# Nanobody substitutions at a HigA interface

The target was an addiction module antidote protein of the HigA family, from Actinomycetes.

Target sequence: MSTAHGPIHPGEILLEEFLNPHGITQSRFAQRISVPAHRIDEVVHGKRAISPDAALRLARALGTSDRFWMNLQSRYDLEVARSRHRVVIGWVSYDALPR

Starting nanobody, numbered sequentially along the chain: QVQLQESGGGLVQPGGSLRLSCAASGFTVYPLVESWVRQAPGEGREWVSRIAVRSSKTYYADSVKGRFTIARDNVKNTLYLLMDSLKSDDTAVYYCARFVQDLSTTELFDYWGQGTQVTVSS

Here is the predicted structure of the unmutated complex.
């Protein structure tokens, strides 16, 4: 099962909407925000979540709100969890639950 | 005001081809990601393909990889799904979707079209 098959990881947004369109390499970006390059690599490949610390650094460096990154992460985590629960325990889909 | 409208669905024989279009109007913010999602009768929604708007990077579900192509015309603000080598398993209502952020509230939204029916049968 591919990790890209549905839920959009925040690392995809970082890479494809912010870094690649502006020709910013992962290594230069990691240096700019004072984090190890492997951490950025793990984030963009969907292997590492965006922590609150990373969200603050990304917001400052990229001119977004910090909530933008935390909202992306929260949404991703919920979508993954719903997918697992629907398969394993037969829960009703999110769209069918009362609000 | 804000609207996504799919078109191009229809009845086709196995092995046939179709091109779906999704026209967008009324949007005041550029999307982050655009997607095609399908729903077969009695089933949940299944992600098919997406494109990152800024980079044009494309992604496909394994079930359609090599047969479907997603593309975007930035001038017309239109999303396409080119479907080749169609199989009966591809029968579904196909929806386009836009993933955006409202800059004032920081809320993340998906907007959905009304859907277009694709039927693959002999």
């Amino acid at each position: 099962m591919s990790t890209a098959h549905g839920p959009i990881h925040p690392g995809e947004i970082l890479l494809e909407e912010f870094l690649n369109p502006h020709g910013i390499t992962q290594s230069r970006f990691a240096q700019r925000i004072s984090v190890p390059a492997h951490r950025i690599d793990e984030v963009v490949h969907g292997k590492r979540a965006i922590s609150p610390d990373a969200a603050l650094r990304l917001a400052r460096a990229l001119g977004t709100s910090d909530r933008f990154w935390m909202n992306l992460q929260s949404r991703y985590d919920l979508e993954v969890a719903r997918s697992r629960h629907r398969v394993v325990i037969g829960w009703v889909s999110y769209d069918a639950l009362p609000r | 005001q804000v609207q996504l409208q799919e078109s191009g669905g229809g009845l086709v024989q196995p092995g046939g081809s179709l091109r779906l279009s999704c026209a967008a109007s009324g949007f005041t913010v550029y999307p982050l990601v655009e997607s095609w999602v399908r729903q077969a009768p009695g089933e949940g929604r299944e992600w098919v393909s997406r494109i990152a708007v800024r980079s044009s990077k494309t992604y496909y579900a394994d079930s359609v990889k090599g047969r479907f192509t997603i593309a975007r015309d930035n001038v017309k603000n239109t999303l396409y799904l080119l479907m080749d080598s169609l199989k009966s398993d591809d029968t579904a209502v196909y929806y386009c979707a836009r993933f955006v952020q409202d800059l004032s509230t920081t809320e993340l939204f998906d907007y959905w079209g009304q859907g277009t029916q694709v039927t693959v049968s002999s």

Every structure here, and every gain, loss or neutral effect, was estimated by computation rather than measured.

## The CDR2 tip and CDR3

Changing nanobody arginine 54 to lysine, leucine 103 to glutamate and threonine 106 to glycine gave a better predicted binder, which became the parent for subsequent variants. Lys54 still lay against target Glu17 and Pro21, without the old backbone hydrogen bond to Glu17, and position 103 made no lasting contact either way. Gly106 kept the backbone bond to target Asn71, while binder Leu108 gained contact with target Phe68. Glycine may have let CDR3 settle more closely, although its effect was not isolated.

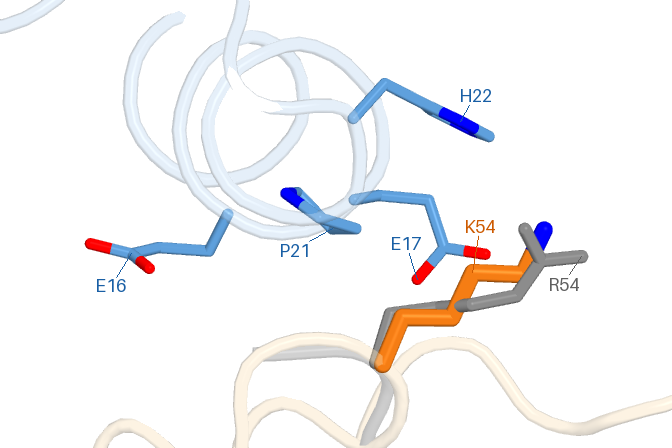
Arginine 54 to lysine, with the old side chain in gray, the new one in orange and target Glu16, Glu17, Pro21 and His22 in blue. The close-ups each come from a single predicted structure, whose polar contacts are dashed; a bond that most other predictions lack is treated as absent in the text.

Lysine 54 to histidine, arginine 98 to leucine, glycine 106 to leucine and glutamate 107 to threonine were together computed to be unfavorable. His54 added hydrogen bonding to target Glu17, and Leu106 reached target Arg67. Position 98 still grazed target His5, while position 107 lost only a marginal contact with target Asn71. These contacts did not explain the decline.

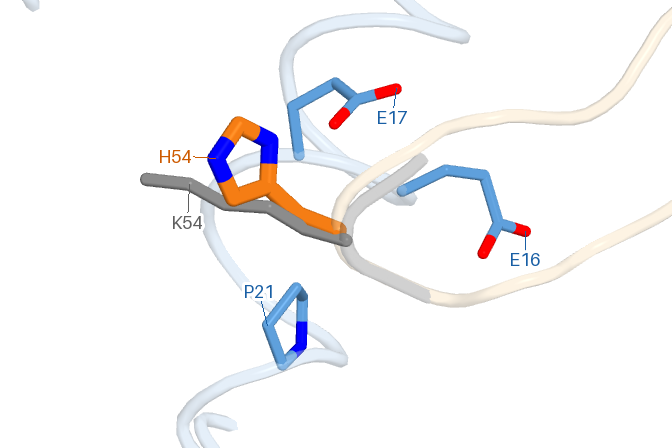
Lysine 54 to histidine, beside target Glu16, Glu17 and Pro21.

With glutamine 101 to tyrosine and glycine 106 to proline, the modelled interface deteriorated. Tyr101 stayed on target Phe68 and added a hydrogen bond to target Ser65. However, position 106 lost its backbone bond to target Asn71, and binder Leu108 left target Arg75. Proline has no amide hydrogen and restricts the backbone, either of which could have cost that bond.

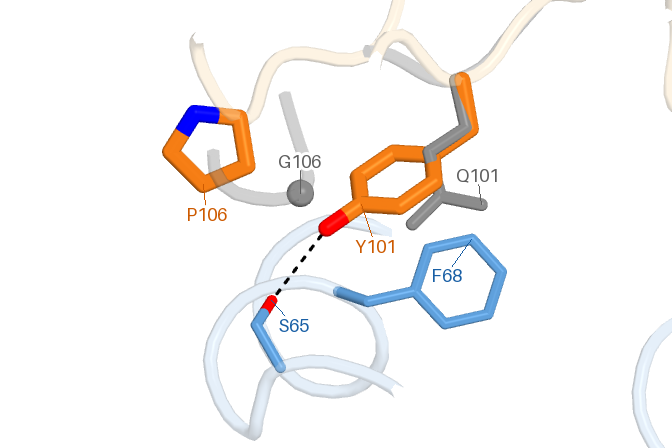
Glycine 106 to proline and glutamine 101 to tyrosine near target Ser65 and Phe68, with the old binder overlaid on the new pose.

Combining proline 31 to arginine, lysine 54 to alanine and aspartate 110 to histidine produced a much poorer predicted binder. Arg31 only brushed target Glu17, and Ala54 retained the lysine's contacts. Asp110 had formed a hydrogen bond to target His5 and a salt bridge with target Arg75, whereas His110 offered just a hydrogen bond to Arg75. The pose shifted and contacts with target Ala4 and His5 were lost, plausibly because the negative charge had helped to position the nanobody.

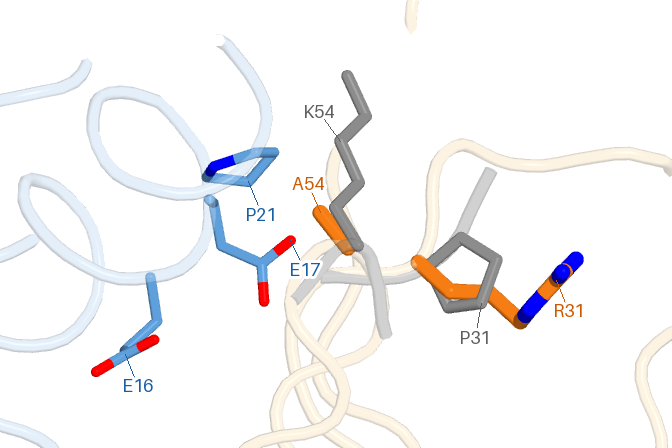
Lysine 54 to alanine and proline 31 to arginine, with target Glu16, Glu17 and Pro21.

Phenylalanine 99 to leucine with glutamine 101 to valine was computed to be neutral, and the parent was retained. Phe99 had rested against target His5, Ile8, Leu72 and Arg75, while the smaller leucine scarcely reached Ile8 and Arg75. Val101 preserved contact with target Phe68. The broad aromatic contact therefore seemed dispensable.

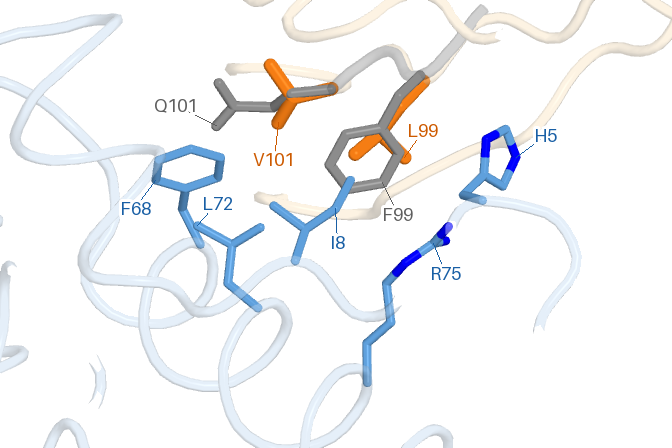
Phenylalanine 99 to leucine and glutamine 101 to valine, among target His5, Ile8, Phe68, Leu72 and Arg75.

When alanine 52 to serine, valine 53 to arginine, phenylalanine 99 to leucine and serine 104 to proline were combined, the modelled interface improved, and this variant became the parent. Arg53 gained a backbone hydrogen bond to target Glu17, while Ser52 sat more loosely on target Glu16 than alanine had. Leu99 kept only target His5 as a partner, and Pro104 came just within reach of target Ser65. The new bond may have helped, but no substitution could be credited alone.

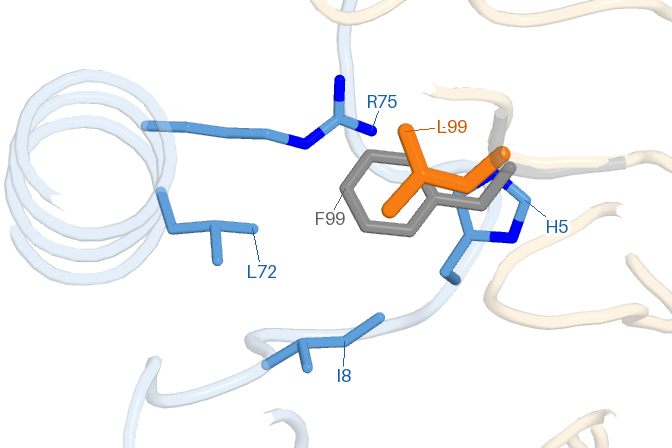
Phenylalanine 99 to leucine, facing target His5, Ile8, Leu72 and Arg75.

## Around target His5, Glu16 and Phe68

Serine 35 to leucine, arginine 53 to asparagine and threonine 105 to tyrosine left predicted binding about level and were not carried forward. Asn53 preserved the backbone bond to target Glu17, and Tyr105 skimmed a wider surface than threonine had. Hydrogen bonds from binder positions 35 and 110 to target His5 disappeared, perhaps offset by a new one from binder Arg50 to the backbone of target Gly6.

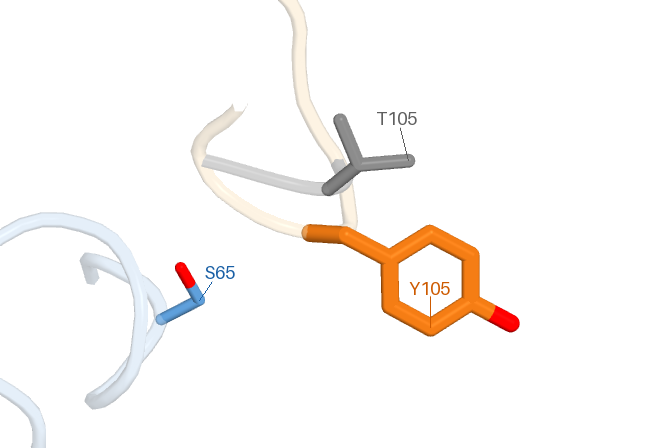
Threonine 105 to tyrosine, near target Ser65.

The variant carrying tyrosine 59 to glutamate, glutamine 101 to valine and glycine 106 to tyrosine was a poorer predicted binder. Tyr59 had lain against target Glu12, whereas Glu59 hardly met it, possibly because like charges repel. Val101 remained on target Phe68. Tyr106 gained contacts with target Gly63, Thr64, Ser65 and Phe68 but gave up the backbone bond to target Asn71.

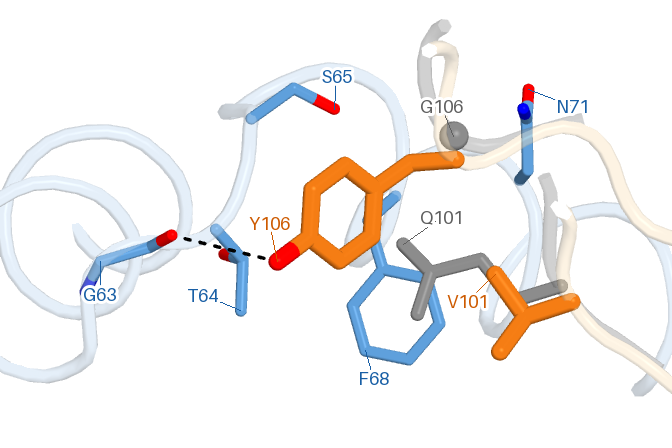
Glycine 106 to tyrosine and glutamine 101 to valine, with target Gly63, Thr64, Ser65, Phe68 and Asn71.

Valine 29 to phenylalanine, together with the reversions serine 52 to alanine, arginine 53 to valine and leucine 99 to phenylalanine, was computed to be unfavorable. Position 29 stayed off the target and position 52 remained marginal. Phe99 exchanged target His5 for Ile8, Leu72 and Arg75, and Val53 lost the backbone bond to target Glu17. Wider hydrophobic contact apparently did not make up for the losses.

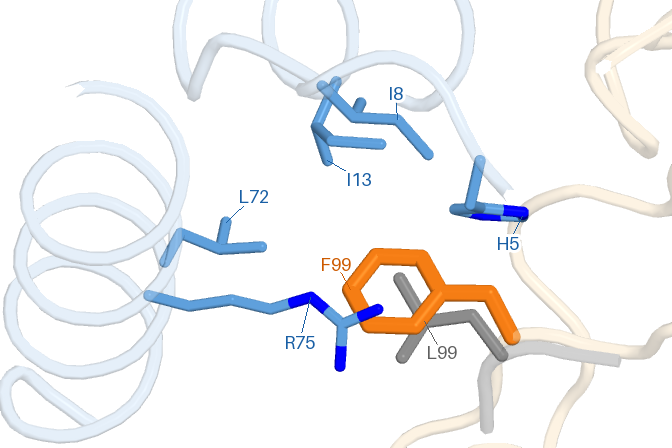
Leucine 99 to phenylalanine, among target His5, Ile8, Ile13, Leu72 and Arg75.

After serine 55 to tyrosine, glycine 106 to threonine, glutamate 107 to histidine and aspartate 110 to serine, the modelled interface deteriorated sharply. Tyr55 kept the backbone bond to target Glu16 but lost the serine's side-chain bonds there. Ser110 reduced the salt bridge with target Arg75 to a hydrogen bond. Thr106 added contacts with target Arg67 and Asn71, and position 107 stayed peripheral, so the polar losses at 55 and 110 were plausible causes.

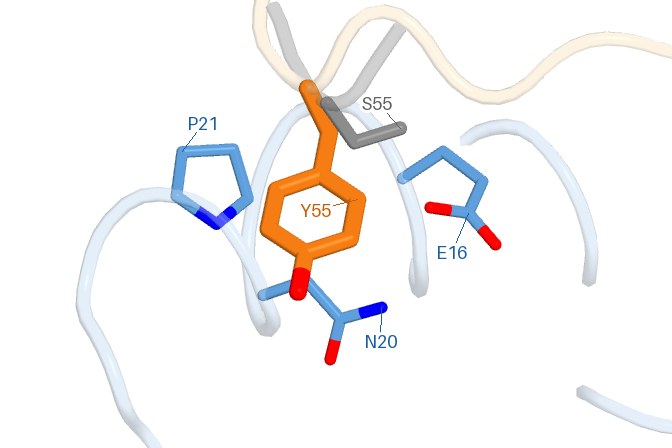
Serine 55 to tyrosine, beside target Glu16, Asn20 and Pro21.

Tyrosine 30 to glycine with leucine 32 to isoleucine gave a comparable predicted binder, and the parent stood. Neither residue at position 30 engaged the target steadily. Ile32 kept the leucine's contact with target Phe68 and also reached target Ile13 and Glu17, without evident benefit.

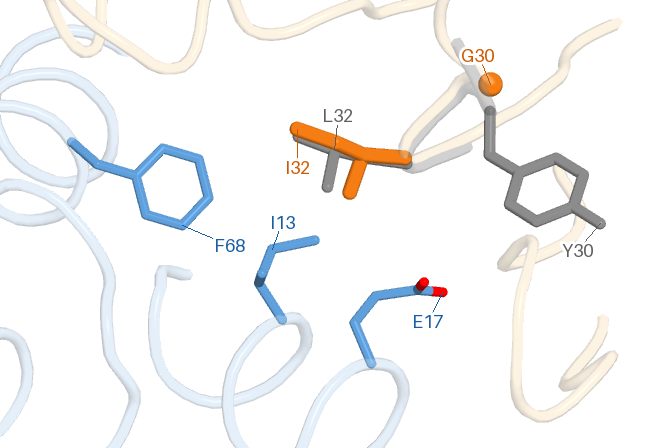
Leucine 32 to isoleucine and tyrosine 30 to glycine, with target Ile13, Glu17 and Phe68.

Serine 52 to alanine plus glutamine 101 to valine was computed to be neutral and was not kept. Ala52 remained at the edge of target Glu16, and valine again stood in for glutamine on target Phe68. Binder Arg53 and Lys54 lost their backbone bonds to target Glu17 while binder Leu32 gained contact with it, suggesting that those bonds were not essential.

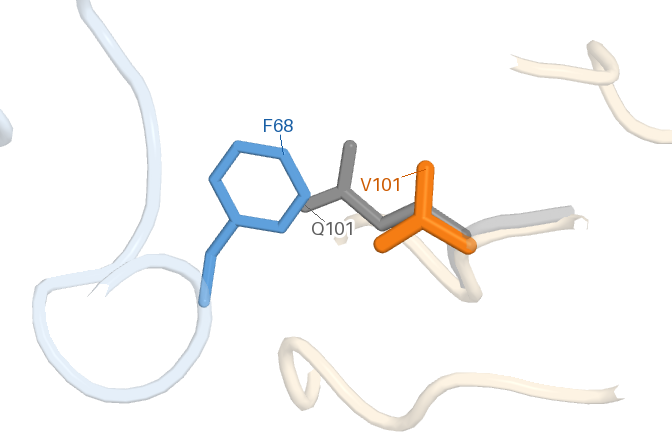
Glutamine 101 to valine, against target Phe68.

Valine 33 to isoleucine, tyrosine 59 to tryptophan and leucine 99 to asparagine made a far poorer predicted binder. The larger Ile33 and Trp59 kept their positions' contacts and extended to target Ile13 and Glu16, respectively. The pose shifted, however: binder positions 35 and 99 lost target His5, and binder Val37 lost target Ala4. Either the added bulk or the polar residue at 99 could have unseated this N-terminal segment.

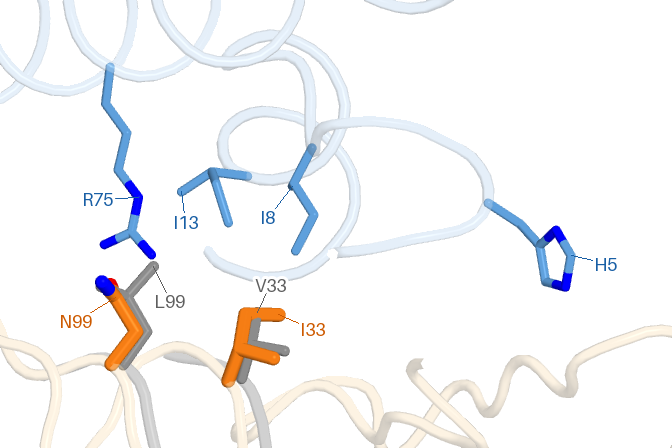
Valine 33 to isoleucine and leucine 99 to asparagine, with target His5, Ile8, Ile13 and Arg75.

With arginine 53 to valine, glutamine 101 to valine and glycine 106 to aspartate, the modelled interface deteriorated. All three positions kept their contacts, and Asp106 added a hydrogen bond to target Ser65 and contact with target Phe68. Binder Leu108 traded target Phe68 for Arg75. Placing a carboxylate against the aromatic ring may have been costly, although the contacts gave no clear answer.

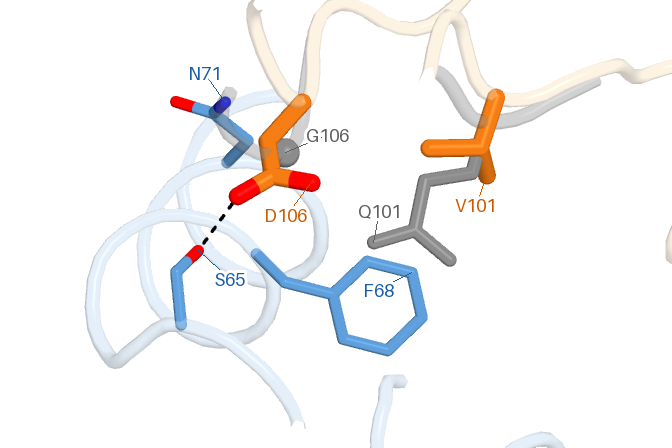
Glycine 106 to aspartate and glutamine 101 to valine, near target Ser65, Phe68 and Asn71.

## CDR1, CDR2 and the target's N-terminal segment

Serine 35 to proline, serine 52 to glycine and lysine 57 to leucine were computed to be strongly unfavorable as a set. Pro35 lost the serine's hold on target His5, and binder Trp47 and Arg50 no longer bonded to that residue's backbone. Gly52 remained marginal, and Leu57 still met target Glu16, though without a complementary charge. Proline may have distorted the strand supporting the target's N-terminal segment.

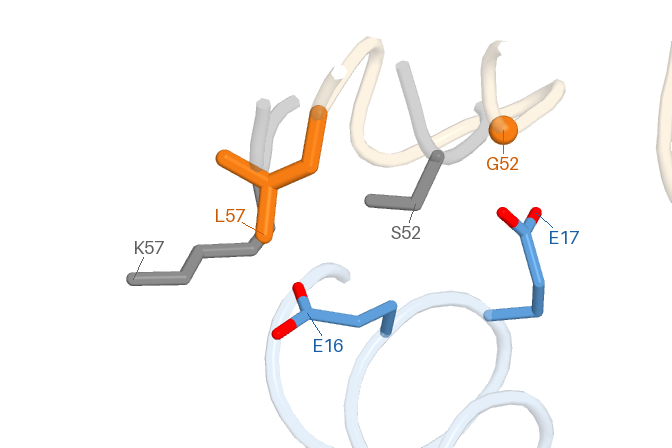
Lysine 57 to leucine and serine 52 to glycine, beside target Glu16 and Glu17.

Changing serine 55 to arginine, glutamine 101 to valine and aspartate 110 to tyrosine yielded a much poorer predicted binder. Arg55 lost the serine's entire network with target Glu16, and Tyr110 lost the aspartate's bonds to target His5 and Arg75. Val101 stayed on target Phe68, and binder Arg53 gained a salt bridge with target Glu17. Large side chains seemed ill suited to replace the short polar ones at 55 and 110.

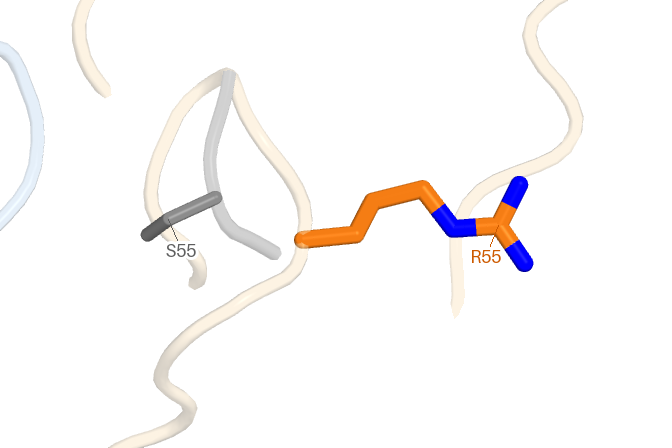
Serine 55 to arginine, with the old binder overlaid on the new pose and no target residue near enough to draw.

With tyrosine 30 to glycine and proline 31 to serine, the modelled interface improved, and both substitutions entered the parent. Neither old residue had contacted the target steadily, and of the new ones only Ser31 grazed target Glu17, so direct contacts did not explain the gain. Gly30 had earlier appeared in a neutral variant, which hinted at a role for Ser31 or for the pair, perhaps through a more flexible CDR1.

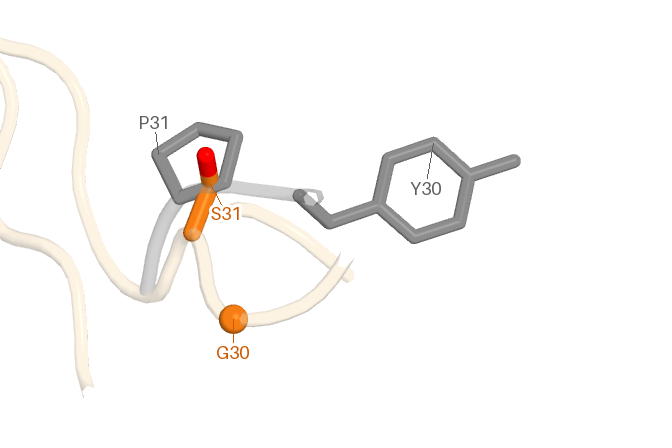
Proline 31 to serine and tyrosine 30 to glycine, with no target residue near enough to draw.

Arginine 53 to glycine, lysine 54 to arginine, serine 55 to threonine and aspartate 110 to asparagine were together computed to be highly unfavorable. Positions 53 and 54 kept their backbone bonds to target Glu17, but Thr55 lost the serine's bonds to the backbone of target Glu16. Asn110 hardly reached target Arg75, the pose shifted, and binder positions 33, 35 and 110 released target His5. Because asparagine is close to aspartate in size, the missing charge was a likely contributor.

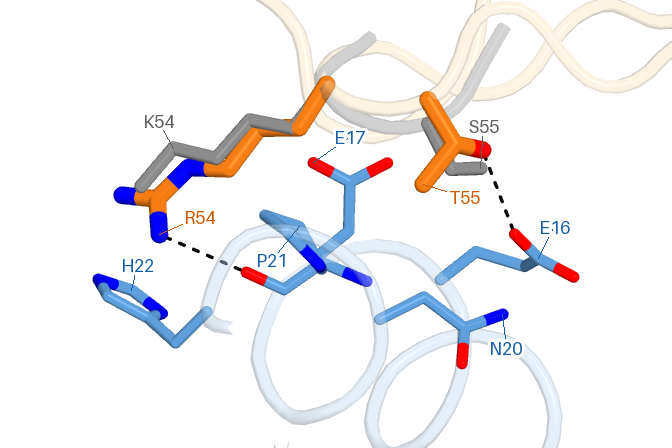
Lysine 54 to arginine and serine 55 to threonine, with target Glu16, Glu17, Asn20, Pro21 and His22.

The combination of serine 35 to leucine, arginine 50 to glutamine, serine 52 to lysine and leucine 99 to asparagine was a far poorer predicted binder. It could not be placed reliably on the target, so its contacts were unknown. In the parent, Ser35, Arg50 and Leu99 had all held target His5, and Arg50 had also formed a salt bridge with target Glu12. Replacing them together probably dismantled that site.

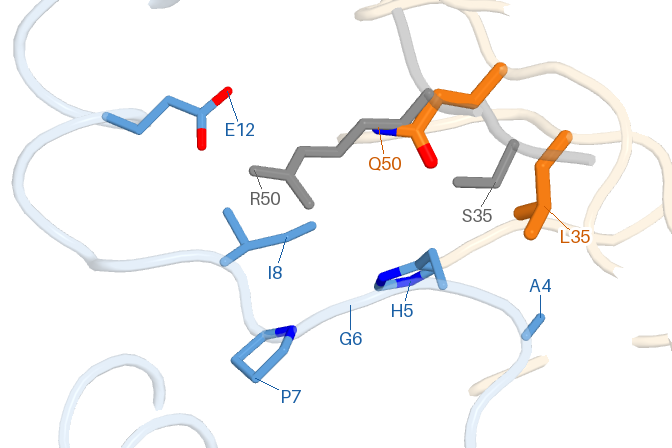
Arginine 50 to glutamine and serine 35 to leucine, with target Ala4, His5, Gly6, Pro7, Ile8 and Glu12.

## The interface as a whole

The best design overall was the parent carrying Gly30, Ser31, Ser52, Arg53, Lys54, Leu99, Glu103, Pro104 and Gly106. It was a far better predicted binder than the starting nanobody, and its interface was modelled with confidence.

Final sequence: QVQLQESGGGLVQPGGSLRLSCAASGFTVGSLVESWVRQAPGEGREWVSRISRKSSKTYYADSVKGRFTIARDNVKNTLYLLMDSLKSDDTAVYYCARLVQDEPTGELFDYWGQGTQVTVSS

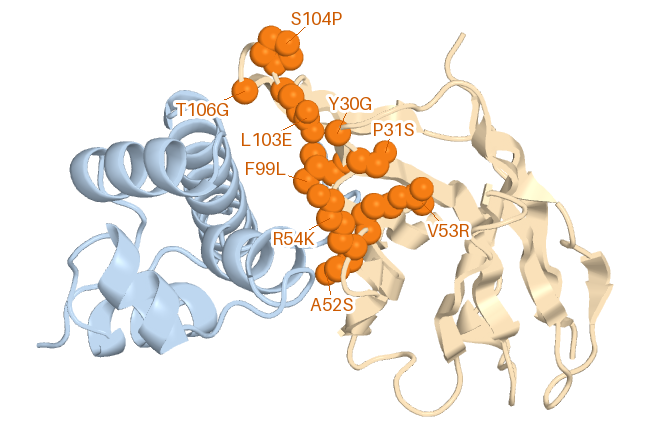
The final complex, with the target in pale blue, the binder in pale orange and side chains that differ from the start as orange spheres.

The predictions favored a binder that cradled the target's N-terminal segment. Binder Val33, Ser35, Trp47, Arg50, Leu99 and Asp110 surrounded target His5 with nonpolar surface and hydrogen bonds, while binder Val37 and Trp112 covered target Ala4. Along the target's acidic helix, they favored a positive Arg50 and an aromatic Tyr59 opposite target Glu12, and the small hydroxyl side chain of Ser55, alongside Lys57, at target Glu16.

On the other side of the site, binder Leu32, Gln101 and Leu108 covered target Phe68, with isoleucine tolerated at 32 and valine at 101. Glycine was preferred at binder position 106, where the backbone bonded to target Asn71, and aspartate at 110, opposite target Arg75.

Every variant that replaced binder Ser55 or Asp110 fared far worse, and every one that replaced Gly106 declined, although other substitutions always came with them. The predictions also argued against variants with proline at 35, glutamate at 59 or asparagine at 99, and against gaining contact through bulk at the expense of the existing polar interactions.